# Fitting a minibinder to a helix and a strand of a Maf-like protein

This site on a Maf-like protein from Saccharomycetales posed a mixed chemical problem. A binder had to cover nonpolar side chains, satisfy the exposed backbone of a strand and accommodate nearby charges of both signs. All structures and binding effects described here were computed, and none was measured in an experiment.

Target sequence: MTEIAPFNHPVYEALKGKRFVLASTSPRRLEILNSLGFTDVEIIASNFPEDLDKSQHTPENYVLNTAIAKGRDVFEAIKNKGESVDLILAADTVVEVNGTLFEKPRNREEHFNAIKTCRDSPHPVRAISGVVLLIVKGEGSSMKYTQETFTESTEIIMDKDATDAMIDAYINTGEGSKVAGGFKIQGFGALFMKGVIGDYMNVVGLPFTSTFRTICHGLDVSL

Starting binder, 63 residues: RRPVLTAAELERLEDALDAFLERRAAERGVSLEEIPPQYGYVRFRRNEQGELVFELKDGVHTV

The predicted pose of the binder on its target:
């Protein structure tokens, strides 16, 4: 029986023999890269605290500059170990409502407030990602990179009928503790949503089409 | 084409890393935010025996 035929593209040949690092520990971002056909991907990530001042940036600039810092830190870690790398992909995602940014919740009070604010606000709820691809050239002490970047926004349509008791029950599962906004569309967090406007995979953790396009451009491959 | 790490394996690694950092914080009597930056990056991979490991600045830890 013939399964779905493979999606073929010159980008996969261009990646053969290249070292591609995802600068994120997010299982959702790795799954999205694998779904795009990028399966030979290593995980090396920074765990340093994110300390950019949210008040000094637009939401888009905040997530992009955070992603750039994550990618740079991983590049320096690889270079300082005397290793080589060809590509590094980094990303950051927040949930934004009326200028307030919701990152990964730090505690139960913050977690409840994030979901309640998203539910109750009359303003659009948006998942906003910043993404950077570092294209690395050279070796040893001459190793350096250029970068390609984008930001992407997806609106989340919240279910206003979700109750505070549902929010409490959701937080008790522990599911949403590692995602921006505190609710996970691939799990019980979908009970708080009615739909999305824009790239669905951006809400999951990484924009789909824009990431593919950026990798192609970084490898000088036509779409 | 098989991924080097699956999303399920990465989730296990992420949970193991979190548990490790929680233990270190408890041992030092500090919060997670106070854990020193010498754990500032992580590699998730397999060792030569095929076991899932996370590598920090201080060494390699088996899941």
């Amino acid at each position: 029986m013939t399964e779905i035929a493979p999606f073929n593209h010159p980008v996969y040949e261009a990646l053969k023999g290249k070292r591609f690092v995802l600068a994120s520990t997010s299982p959702r971002r790795l799954e999205i890269l694998n779904s795009l056909g990028f399966t030979d991907v290593e995980i090396i990530a920074s765990n340093f605290p994110e300390d950019l001042d949210k008040s000094q940036h637009t939401p888009e600039n905040y997530v992009l500059n955070t992603a750039i810092a994550k990618g740079r830190d991983v590049f320096e870690a690889i270079k300082n170990k005397g290793e080589s790398v060809d590509l590094i992909l980094a990303a950051d995602t927040v949930v934004e409502v009326n200028g307030t940014l919701f990152e990964k919740p730090r505690n139960r009070e913050e977690h409840f407030n994030a979901i309640k604010t998203c539910r109750d606000s009359p303003h659009p709820v948006r998942a906003i990602s910043g993404v950077v691809l570092l294209i690395v050239k050279g070796e040893g002490s001459s190793m350096k990179y250029t970068q390609e970047t984008f930001t992407e926004s997806t609106e989340i349509i919240m279910d206003k009928d979700a109750t505070d008791a549902m929010i409490d029950a959701y937080i008790n599962t522990g599911e949403g503790s590692k995602v921006a906004g505190g609710f996970k569309i691939q799990g019980f967090g979908a009970l708080f949503m009615k739909g999305v406007i824009g790239d669905y995979m951006n809400v999951v953790g990484l924009p789909f089409t824009s990431t593919f396009r950026t990798i192609c451009h970084g490898l000088d491959v036509s779409l | 084409r098989r991924p080097v790490l699956t999303a399920a394996e990465l989730e296990r690694l992420e949970d193991a890393l979190d548990a490790f950092l929680e233990r270190r914080a408890a041992e030092r009597g500090v919060s997670l935010e106070e854990i020193p930056p010498q754990y500032g990056y992580v590699r998730f991979r397999r060792n030569e025996q095929g076991e899932l490991v996370f590598e920090l600045k201080d060494g390699v830890h088996t899941v």

The binder's helix 1 lay across target P27, L30 and E31, its strand 1 paired with target I43 and A45, and its helix 2 sat near the loop containing target N47. Each round was compared with the incumbent, the best design up to that point.

## Helix 1 against the target helix

Round 1 introduced A7W into helix 1, and predicted affinity decreased sharply. The alanine had nestled against target P27 and E31, whereas the tryptophan variant could not be placed reliably on the target. A space suited to a methyl group probably could not take an indole ring.

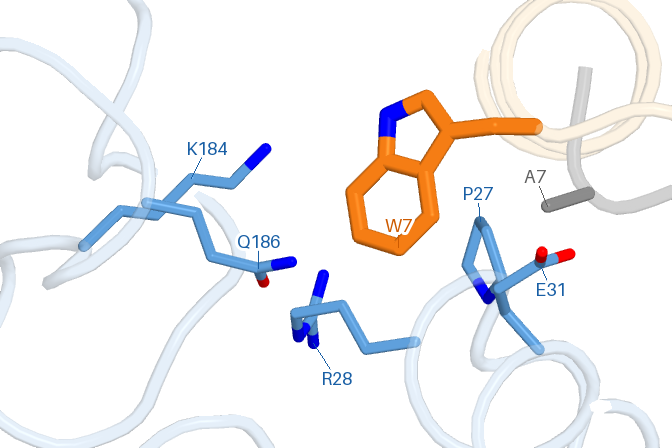
A7W is shown near target P27, R28, E31, K184 and Q186, with the old side chain gray, the new one orange and target residues blue. Here and below, any dashes link polar atoms that lie close in one sampled model; the discussion ignores those that don't recur across predictions.

In round 2, E11P left predicted affinity about the same. Proline touched target P27 as the glutamate had, although binder L10 lost contact with target T25. Proline often disrupts helices, but no net cost was apparent here. Like every tie, this left the incumbent in place.

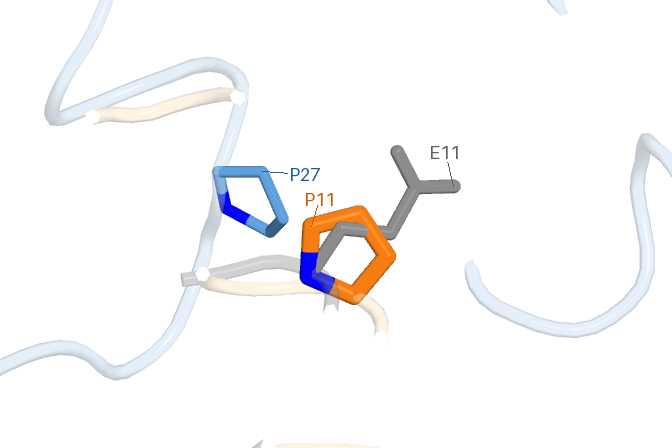
E11P is shown beside target P27.

A7F, in round 3, produced a predicted loss. Phenylalanine retained the contacts with target P27 and E31 and also reached R28, while binder L10 again parted from target T25. Together with the tryptophan result, this suggested that bulk at position 7 disturbed the seating of the helix, even when the side chain touched more of the target.

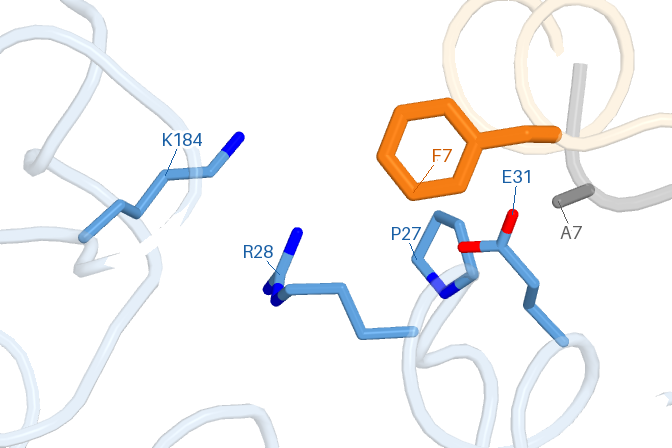
A7F is shown with target P27, R28, E31 and K184.

## The target loops around N47 and K178

Round 4 placed Y39R in helix 2, with no appreciable change in predicted affinity. The tyrosine had only grazed target N47, and the arginine lay against F48. Binder Y41 gained contacts with target I44 and K81, including a hydrogen bond to the lysine, but binder G40 lost its backbone hydrogen bond with target N47. These changes may have cancelled out.

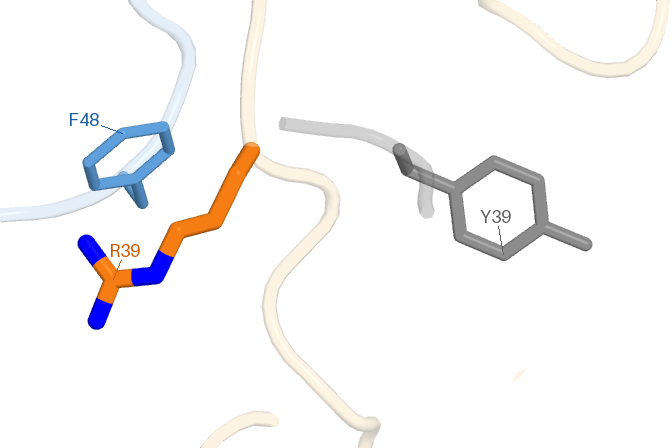
Y39R is shown beside target F48, with the old binder laid onto the new pose.

With E14Y in round 5, the modelled interaction held steady. This helix 1 glutamate had formed a hydrogen bond to target T25 and a salt bridge with K178, and tyrosine simply rested against both. Polar groups pay a price for shedding water, which may explain why contact from a ring served equally well.

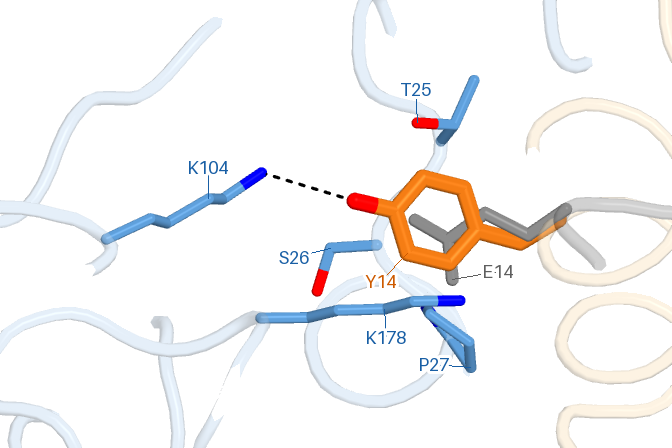
E14Y is shown among target T25, S26, P27, K104 and K178.

Round 6 tested P36Q, and predicted affinity increased. The proline, in helix 2, had made no lasting contact with the target, and glutamine merely brushed N47. So light a touch hardly explained the result, though replacing a rigid proline might have let the helix settle differently. The P36Q variant became the incumbent.

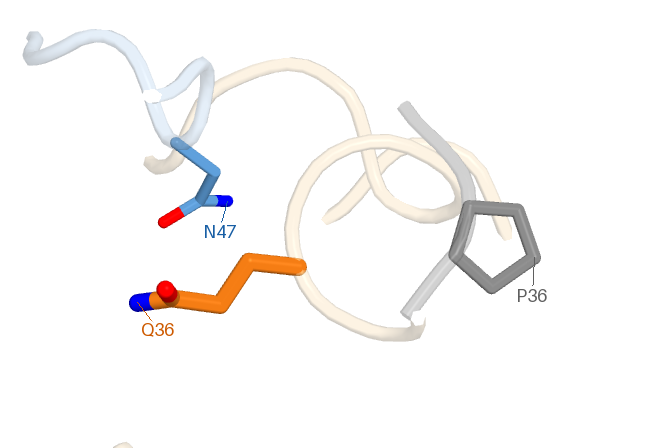
P36Q is shown near target N47, with the old binder superimposed on the new pose.

D18E followed in round 7 and made little difference to predicted affinity. Both acids formed a salt bridge from helix 1 to target K178, whose flexible side chain presumably adjusted to the extra methylene. The aspartate stayed.

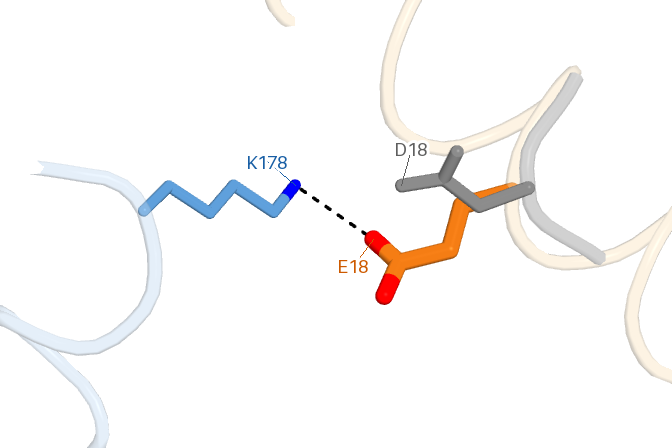
D18E is shown with target K178.

## Target P27 and the paired strands

In round 8, E11I weakened the modelled interaction. Isoleucine lay against target P27 just as glutamate had, so the contacts offered no explanation. Neither the missing charge nor a poorer helix former was a sufficient reason, since proline had been tolerated here in the starting design.

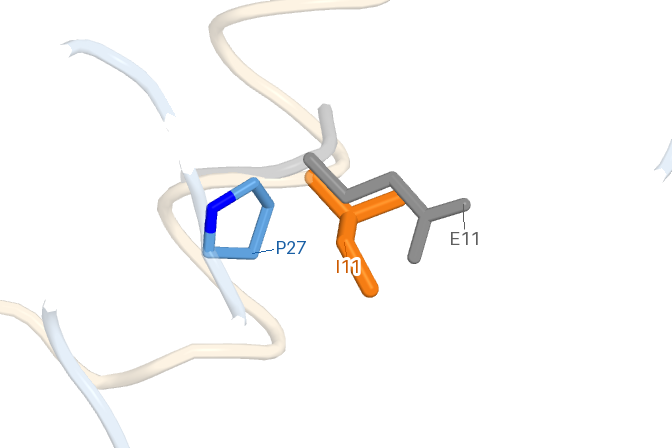
E11I is shown next to target P27.

Round 9 combined Q36A+V42D and brought a large predicted loss. Alanine gave up the light touch on target N47, while the aspartate in strand 1 kept valine's backbone hydrogen bond and contact with target A45. Binder Y41 gained contact with target I44, but binder V4 lost its backbone bond to target T39, and binder A7 and P37 drew away from target E31 and F48, respectively. Partly burying a carboxylate where valine had sat was a plausible cost, although neither mutation was tested alone.

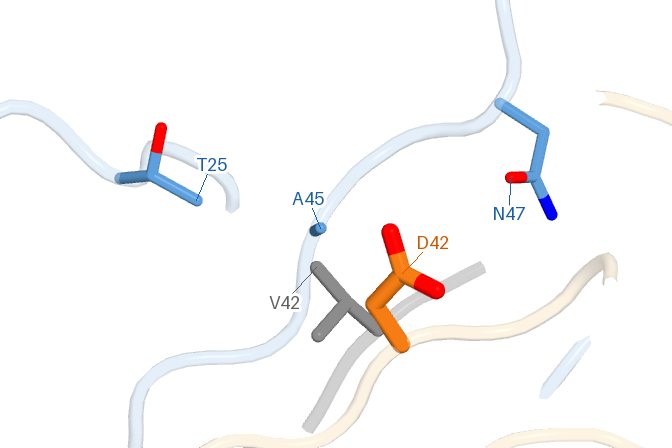
V42D is shown with target T25, A45 and N47.

Predicted affinity decreased with F44R in round 10. The phenylalanine, also in strand 1, had covered target T25 and I43. Arginine kept the contact and backbone bond with I43, left T25, and added hydrogen bonds to target N47 and the backbone of A45.

The surroundings shifted too. Binder E14 and Y41 gained packing against target T25 and V74, respectively, while binder L10 lost target T25, binder V42 lost its packing with target A45, and binder G40 lost its backbone bond with target N47. The new hydrogen bonds apparently did not repay this rearrangement or the cost of drawing a charge out of water.

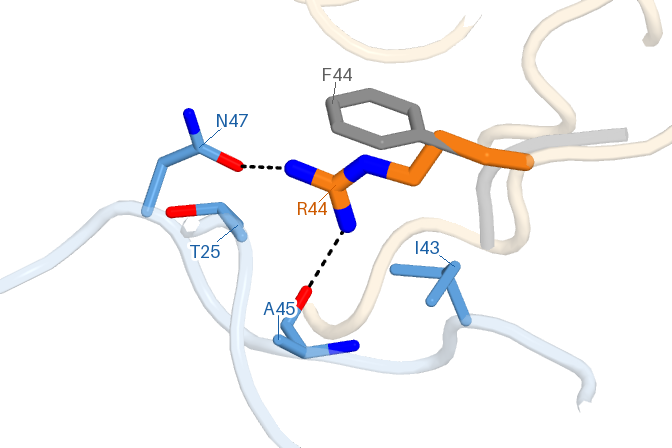
F44R is shown among target T25, I43, A45 and N47.

Round 11 tried F44P, and predicted affinity was essentially unchanged. Proline still touched target I43 but, lacking an amide hydrogen, no longer made the backbone bond. Binder V4 also lost its bond to target T39, while binder R43 gained a possibly compensating salt bridge with target E42. An aromatic ring thus seemed dispensable, and nonpolar character may have mattered more. The incumbent kept F44.

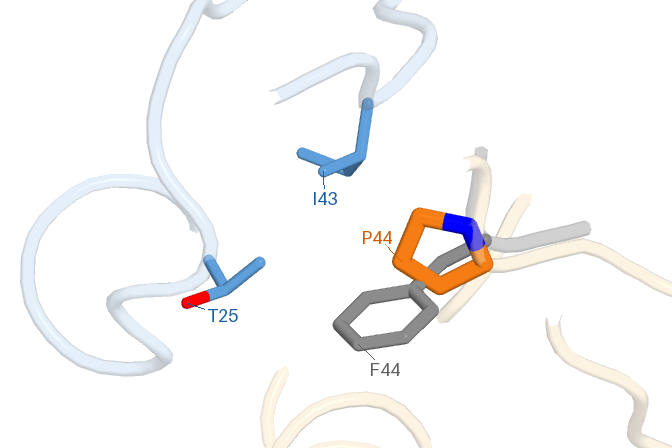
F44P is shown beside target T25 and I43.

E11M gave a predicted loss in round 12. Methionine only skimmed target P27, which glutamate had contacted more fully. Looser contact could not account for the whole pattern at this position, however, because isoleucine had kept the contact and also fared worse.

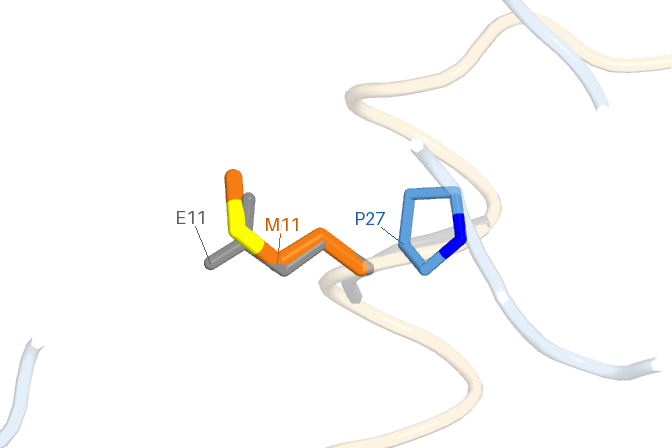
E11M is shown with target P27.

Round 13 paired A7F+Q36T, and the modelled interaction got weaker. Phenylalanine again met target P27, R28 and E31, and threonine settled against N47. Binder V4 lost its backbone bond with target T39, and binder L10 its contact with target T25. Because A7F alone had been unfavorable, it was the likelier cause, and the effect of threonine remained unknown.

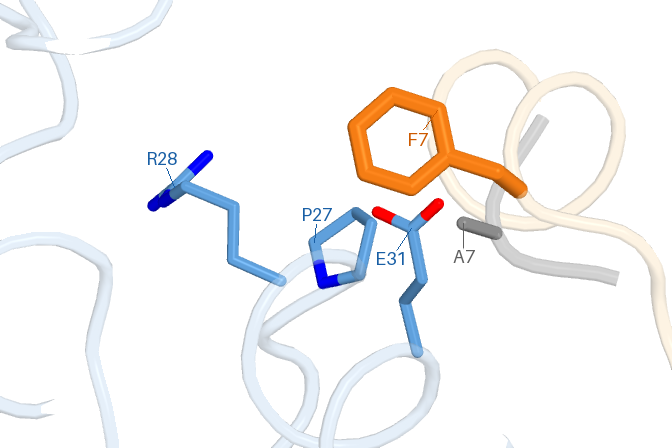
A7F is shown near target P27, R28 and E31.

## The contact faces of helices 1 and 2

In round 14, E14R+P37R yielded a predicted gain. At position 14, arginine exchanged glutamate's hydrogen bond to target T25 for contact with P27, despite lying near the positive charges of target R28 and K178. At position 37, arginine kept proline's contact with target F48 but not P49. Binder Q36 and V42 both closed against target N47.

Arginine's long aliphatic stem can supply packing, and removing a proline may have eased helix 2, but the two contributions could not be separated. Both mutations joined P36Q in the incumbent.

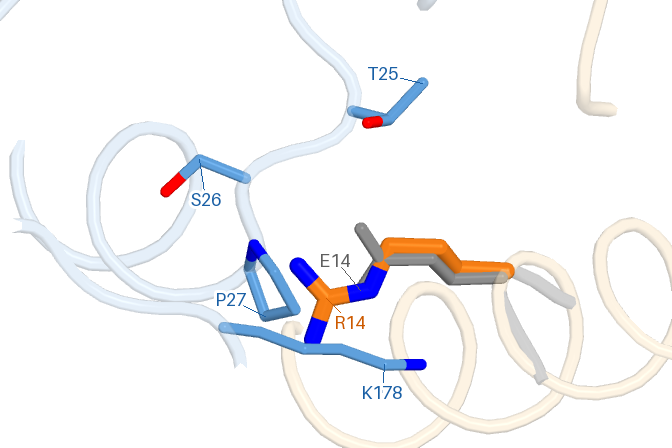
E14R is shown with target T25, S26, P27 and K178.

Round 15 made L10V in helix 1, and the modelled interaction grew stronger. Valine kept leucine's nonpolar contacts with target P27, L30 and I43 and gave up T25. In helix 2, binder E33 gained contact with target P49, and binder R37 formed a salt bridge with target D51. The smaller side chain may have allowed the whole binder to sit more favorably, and the mutation was retained.

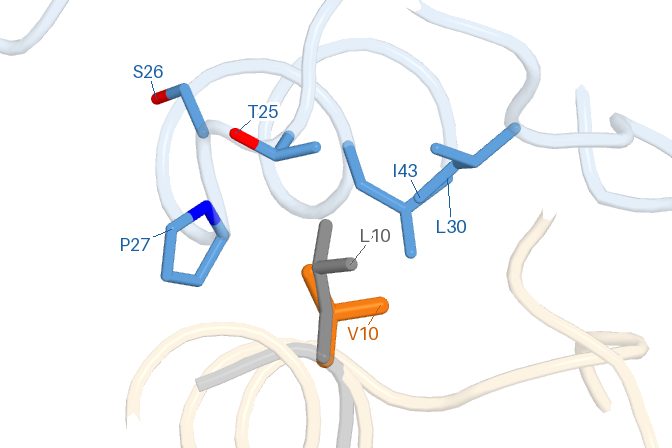
L10V is shown among target T25, S26, P27, L30 and I43.

## The interface as a whole

The best design carried L10V+E14R+P36Q+P37R. It showed a large predicted gain over the start, and its interface was modelled with confidence.

Final sequence: RRPVLTAAEVERLRDALDAFLERRAAERGVSLEEIQRQYGYVRFRRNEQGELVFELKDGVHTV

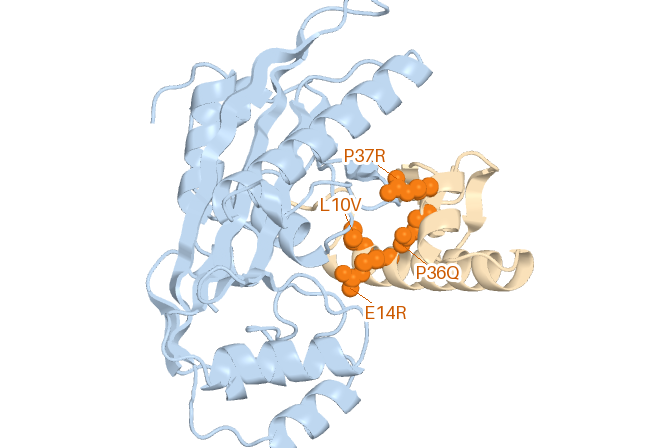
The whole final complex is shown with the target pale blue, the binder pale orange and the side chains that differ from the start as orange spheres.

Against the target helix, the predictions favored compact nonpolar side chains: alanine at binder position 7 and valine at position 10. Glutamate or proline suited position 11. Acids at positions 15 and 18 paired with target K178, and either length served at 18. Position 14 did not need an acid, since tyrosine was tolerated and arginine appeared in a favorable pair.

Along the target loop from N47 to D51, the predictions favored glutamine over proline at binder position 36 and, in company with R14, arginine at 37. Binder V4, G40, V42 and F44 supplied backbone hydrogen bonds, Y41 added aromatic packing, and R43 and E55 formed salt bridges with target E83 and K81, respectively. Of these, only positions 42 and 44 were varied, and nonpolar side chains looked safest at both.

The predictions argued against large aromatics at binder position 7, isoleucine or methionine at 11, arginine at 44 and, less certainly, aspartate at 42.